Minibinder mutations against a putative phage associated protein from Neisseria

Target, a Neisseria putative phage associated protein (possibly one domain of it): MNITKPGARIDRPTIRELIAYATCRNHPISNSTLLRMEKDGRIPCRLNPLASPVWDTREVLEALGLQQ

Starting binder: MVEFEIENKNGKKRRILIDFKSERDLKEFIREARKNGFKVRILREGSAEELKAKKIKFVFHPVPFSSMSKKDRAAMFAALRLLVQ

Predicted complex (target, then binder):
Amino acid sequence: MNITKPGARIDRPTIRELIAYATCRNHPISNSTLLRMEKDGRIPCRLNPLASPVWDTREVLEALGLQQ
Amino acid sequence: MVEFEIENKNGKKRRILIDFKSERDLKEFIREARKNGFKVRILREGSAEELKAKKIKFVFHPVPFSSMSKKDRAAMFAALRLLVQ
């Protein structure tokens, strides 16, 4: 099911920082890296492909192995 | 939309924008953030346009906190722990 339930959403600058911290990097990942990770299925797809994109926080953390 | 200063247990602080749907969501978030070991202080309240002009990096939008499940709330705090360090 791909229907988004209410949750906390994060924007592109925020997800780029979040992934960097989760992977022990000193700087935000690039937009190119973010796009590749989405394409490879390493993180969930953005929820709105046609506007300022947001991601579901829980789904991102689960994909990174950090969610309880 | 609310601009916070959020401080972790180690004294590290970040400015974070959170877009709550209601005053209830805001109040519940503050209570739960404090229970989760954060110090939270409201710096400003305003529209997204007004607050985003301050070049704040970290934005949660939207945040329907009172309607969020325990897992969604826990995920938000896990994200905050990573962002505030």

The structures and binding effects below, however plausible, were computed and not measured.

1. M76S+L83Y likely made the binder much looser than the parent (the best design so far, here the starting one). In binder helix 2, M76 had rested against target A8, and L83 against target T14, L18 and Y21. The variant could not be placed reliably, perhaps because serine was too small or tyrosine too bulky for these sites. The parent was kept.

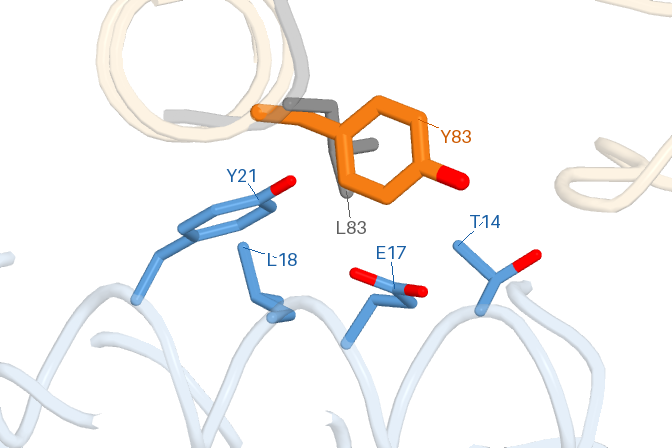
L83Y laid onto the parent's pose near target T14, E17, L18 and Y21, with the old side chain gray, the new one orange and target residues blue. Here and below, any dashes link polar atoms that lie close in one sampled model; some don't hold up in repeat predictions, and the text doesn't count them.

2. The predicted verdict on M68L+A75V was sharply reduced binding. Binder loop residue 68 kept target G7 but lost A8, while V75 in helix 2 added target T57 to the existing R58 contact. The pose shifted and binder V59 lost its backbone hydrogen bond to target T14, suggesting a poorer overall fit. Neither mutation was retained.

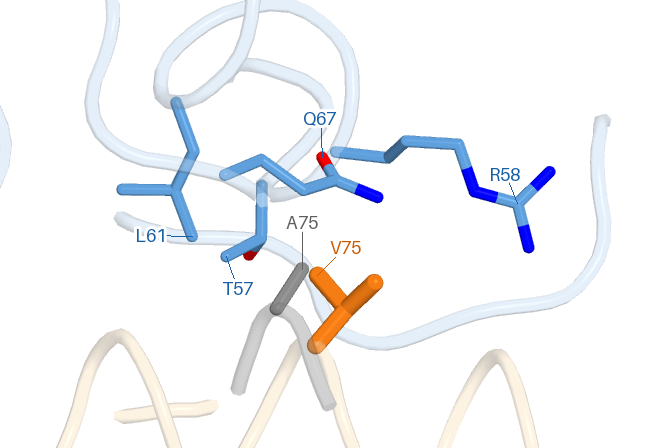
A75V with target T57, R58, L61 and Q67.

3. F58Y+P62R+L82Q sent predicted binding far below the parent's. Binder F58 (loop), P62 (strand 4) and L82 (helix 2) had touched target E17, R9 and L18, respectively. No dependable complex emerged, and the set was dropped. Arginine near target R9 may have been repelled, and glutamine may have suited the nonpolar L18 poorly.

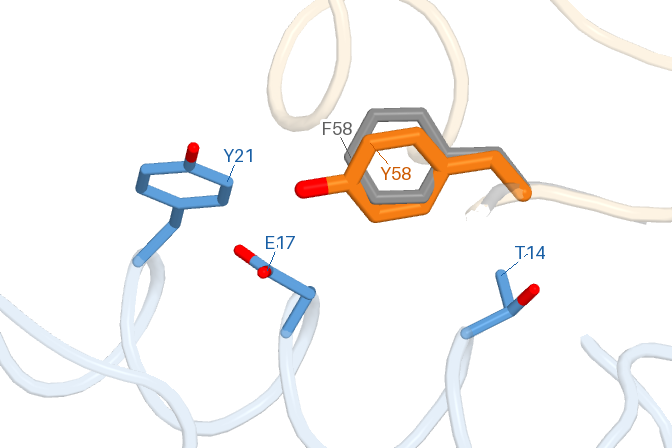
F58Y laid onto the parent's pose near target T14, E17 and Y21.

4. With F60L+P64L+A75W in place, the target was predicted to be engaged less well than by the parent. Binder W75 reached beyond target R58 to L61, E62, Q67 and Q68. However, strand residue 60 traded target I10 for A8, loop residue 64 let go of target P6 and G7, and binder D72 lost its salt bridge to target R58. These losses may have outweighed the larger ring's reach, and the parent stayed.

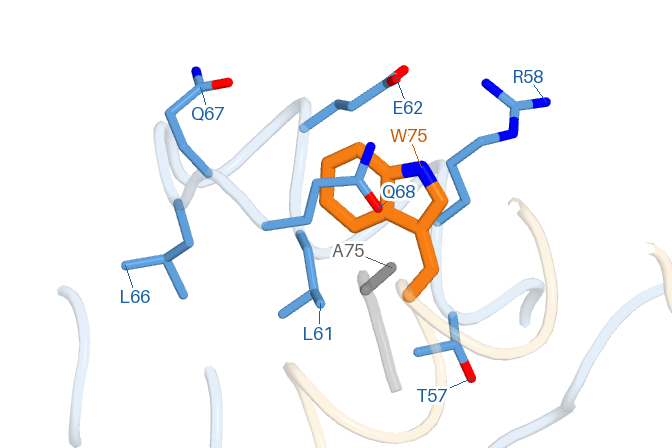
A75W with target T57, R58, L61, E62, L66, Q67 and Q68.

5. After M68F+A75R, the binder showed a large loss in predicted affinity. The parent's M68 had lain against target G7 and A8, and its A75 against target R58. The variant's placement was uncertain, possibly because a rigid ring fitted the first site badly or a positive charge faced R58. It was discarded.

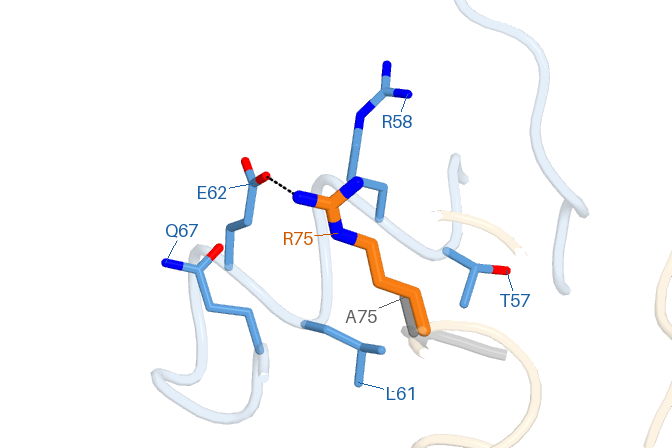
A75R with target T57, R58, L61, E62 and Q67.

6. Once A79S+L83A was introduced, the modelled interaction weakened greatly. In binder helix 2, S79 still met target L18, but A83 only grazed target Y21 and no longer reached T14 or L18. Shortening the leucine probably removed useful hydrophobic burial, though the polar serine may also have cost something. The parent was unchanged.

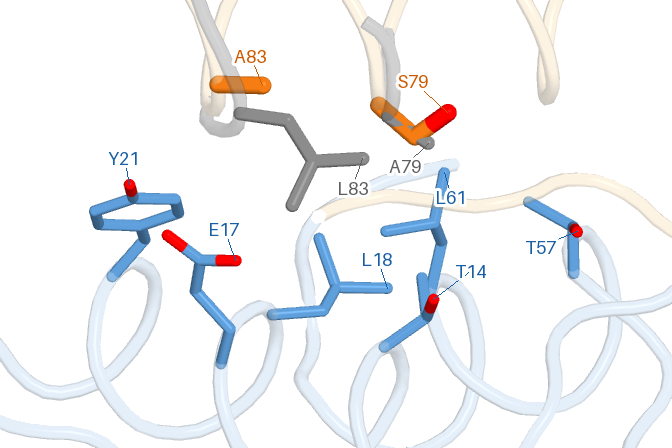
A79S+L83A with target T14, E17, L18, Y21, T57 and L61.

7. K57E+L83E likely made the binder far looser than the parent. Binder loop residue K57 had formed a backbone hydrogen bond with target T14, and L83 had covered target T14, L18 and Y21. No convincing pose remained, plausibly because both mutations brought negative charge near target E17, one at a largely nonpolar site. Both were dropped.

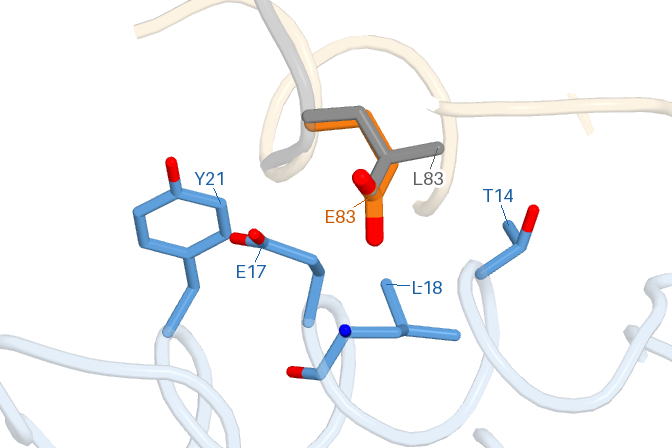
L83E laid onto the parent's pose near target T14, E17, L18 and Y21.

8. The computed verdict on P62A+D72Y was greatly reduced binding. Binder P62 had made backbone and side-chain contact with target R9, and D72 in helix 2 had formed a salt bridge with target R58. The variant did not settle into a reliable pose and was set aside. Tyrosine would remove the charge clash with nearby target D56, but also the salt bridge, which may have mattered more.

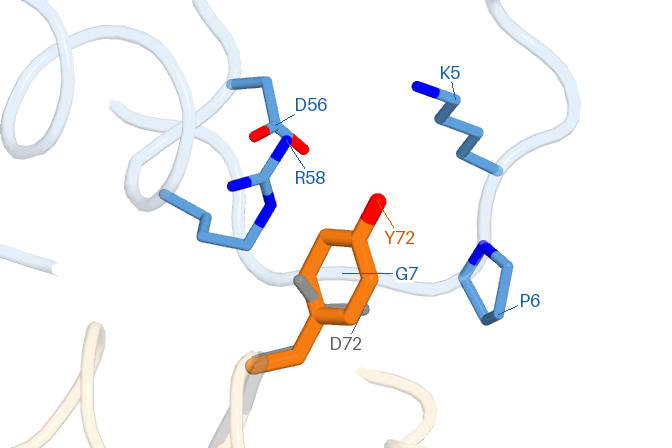
D72Y with target K5, P6, G7, D56 and R58.

9. P64Q+A75Y raised predicted binding above the parent's. Binder Q64 only brushed target P6, where proline had touched P6 and G7. Y75 extended from target R58 to L61, E62, Q67 and Q68, hydrogen bonding to E62, Q67 and the Q68 backbone. A ring tipped with a hydroxyl seemed to suit this mixed surface, adding polar bonds not seen with tryptophan in round 4, although the mutations were not separated. This became the parent.

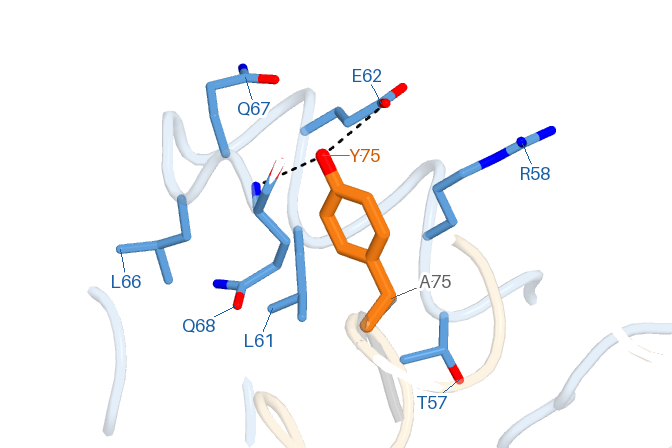
A75Y with target T57, R58, L61, E62, L66, Q67 and Q68.

10. With K57Y+S67F in place, the target was engaged far worse than by the parent, according to the prediction. Both were binder loop positions: K57 had been only in light contact with target T14, and S67 had sat against target P6. The aromatic pair gave no trustworthy complex, which those modest contacts did not explain, and was abandoned.

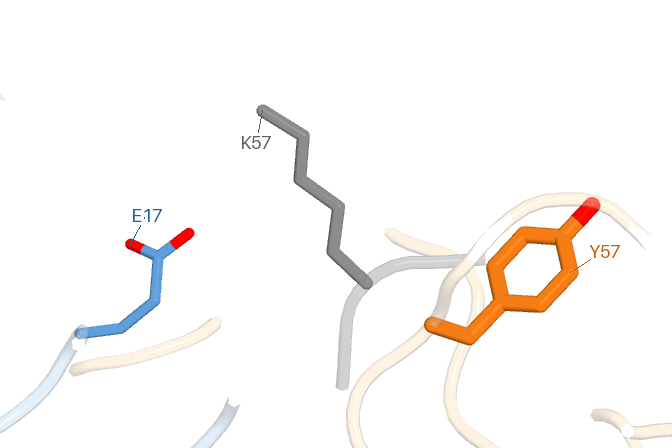
K57Y with target E17.

11. After I56L+F58L+P62V, the binder showed a predicted gain in affinity. In the binder loop, L56 reached target P13, whereas isoleucine had made no lasting contact, and L58 preserved the contacts with target T14 and E17. On strand 4, V62 settled against target A8, where proline had only skimmed G7, A8 and R9. Valine's preference for strands may have helped. All three were carried forward.

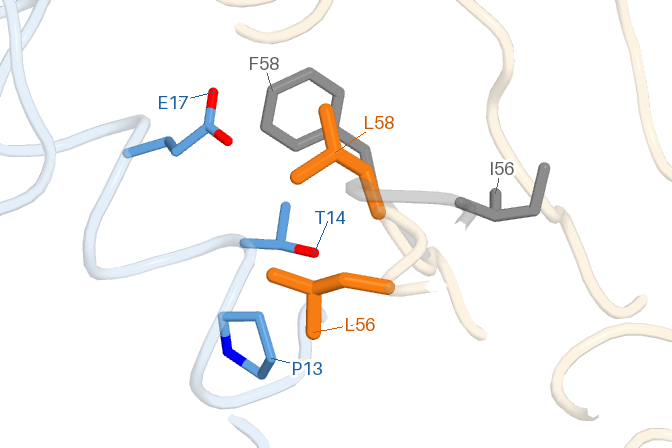
I56L+F58L with target P13, T14 and E17.

12. Once Q64R+Y75D was introduced, the predicted interaction weakened markedly. Binder R64 kept target P6 and added a hydrogen bond to the target T4 backbone. D75 retained target R58, L61 and the bond to Q67, but lost E62 and Q68. A short, acidic side chain was probably a poor replacement for the ring near E62. The parent stood.

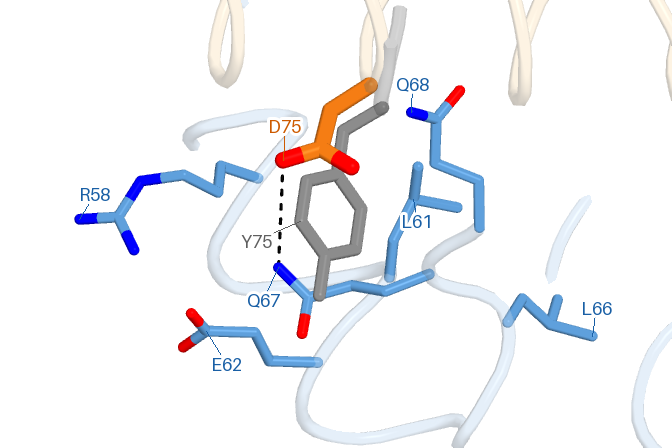
Y75D with target R58, L61, E62, L66, Q67 and Q68.

13. D72E+L82P likely made the binder much looser than the parent. Binder D72 had paired with target R58, and L82 had nestled against target L18, Y21 and A22. The variant had no reliable placement and was dropped. Glutamate conserved the charge, so proline disrupting helix 2 seemed the likelier cause.

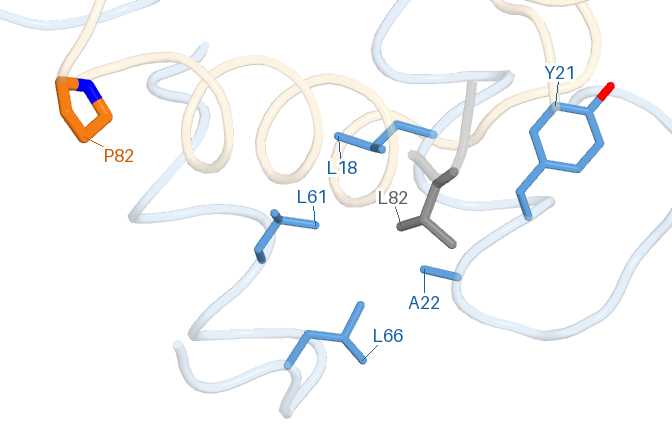
L82P laid onto the parent's pose near target L18, Y21, A22, L61 and L66.

14. The predicted verdict on V59T+L82I was improved binding. On binder strand 4, T59 kept valine's contacts with target D11 and T14 and added side-chain and backbone hydrogen bonds to D11. Threonine has valine's branched shape plus a hydroxyl, which plausibly suited the aspartate. Binder I82 held target L18 and Y21 but lost A22, and Y75 lost its bond to target Q67. The pair entered the parent together.

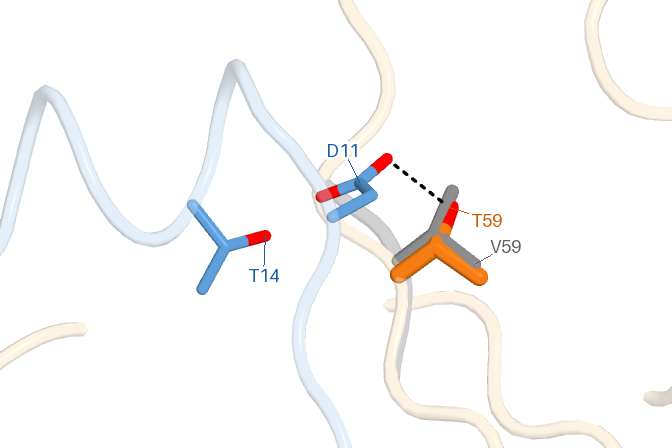
V59T with target D11 and T14.

15. K55I+Q64R left predicted binding far below the parent's. Binder loop residue K55 had made no persistent target contact, and Q64 had leaned on target P6. The variant could not be positioned with confidence, and the contacts offered no clear reason. R64 had also featured in the loss in round 12, but was never tried alone. Neither mutation was kept.

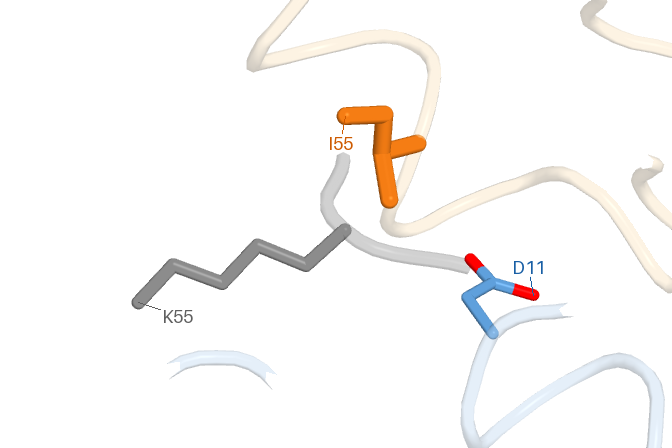
K55I laid onto the parent's pose near target D11.

16. With Y75V+A78P in place, modelled engagement of the target was much worse than the parent's. Binder V75 touched only target R58, giving up L61, Q67 and the hydrogen-bonded E62. P78 still met target Q68 but may have distorted helix 2, as binder K71 lost target R58 and A79 lost target L18. The parent was retained.

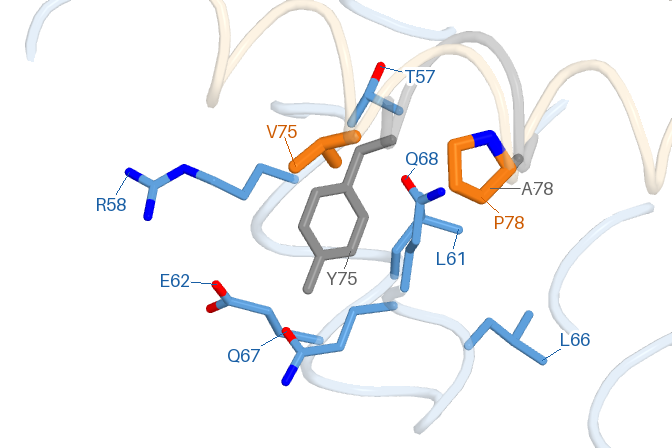
Y75V+A78P with target T57, R58, L61, E62, L66, Q67 and Q68.

17. After F60M+H61M, the binder showed a loss in predicted affinity. On binder strand 4, M60 kept target I10 and added A8, while M61 preserved the backbone bond to target R9. Binder A79 lost target L18. Flexible methionine may have supported the interface less well than the phenylalanine ring, but the contacts gave no firm explanation. The pair was dropped.

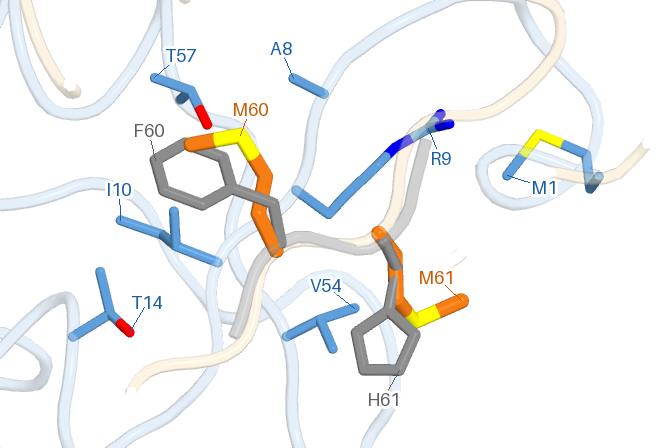
F60M+H61M with target M1, A8, R9, I10, T14, V54 and T57.

18. Once F60S+A78S was introduced, the computed interaction weakened sharply. Binder S60 exchanged the nonpolar contact with target I10 for a hydrogen bond to the R9 backbone, probably a poor trade. S78 only grazed target L61 and Q68, and binder A79 again lost target L18. The parent stayed.

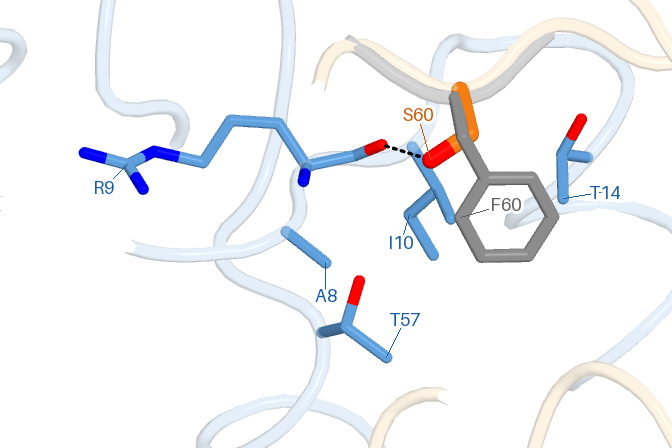
F60S with target A8, R9, I10, T14 and T57.

The best design came from round 14 and carried I56L+F58L+V59T+P62V+P64Q+A75Y+L82I. It had a confidently modelled interface and was predicted to bind far better than the starting binder.

Final binder: MVEFEIENKNGKKRRILIDFKSERDLKEFIREARKNGFKVRILREGSAEELKAKKLKLTFHVVQFSSMSKKDRAYMFAALRILVQ

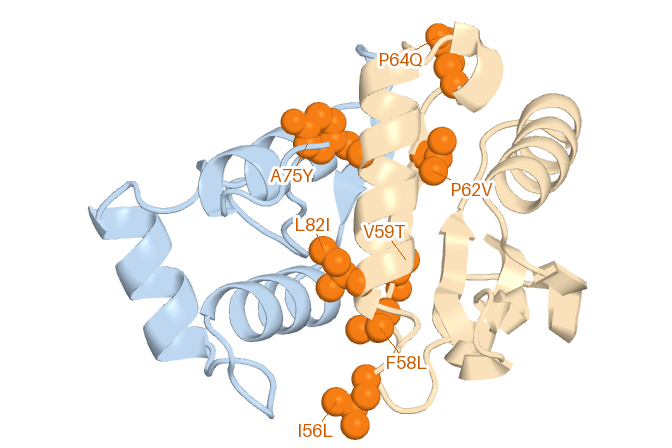
The final complex, with the target pale blue, the binder pale orange and side chains that differ from the start as orange spheres.

The predictions favored a binder that paired a strand with the target and laid a helix alongside, though mutations always came in groups, so individual preferences remained inferences. Binder T59, H61 and V63 made backbone bonds to target D11, R9 and G7. Favored side chains here were threonine at 59 for target D11, phenylalanine at 60 for target I10, valine at 62 for target A8, and leucine at 58 for target P13, T14 and E17.

On helix 2, the predictions favored tyrosine at 75, spanning target R58, L61 and Q67 and bonding to E62, and aspartate at 72, paired with target R58. Nonpolar M76 met target A8, while A79, I82 and L83 covered target L18. Binder R14, K52 and K71 supplied salt bridges to target E17, D11 and E62, respectively.

The predictions disfavored variants that put proline in helix 2, replaced F60 or L83, shrank Y75, or brought polar side chains against target L18. Arginine at binder 62, 64 or 75 also appeared only in variants with much weaker predicted binding.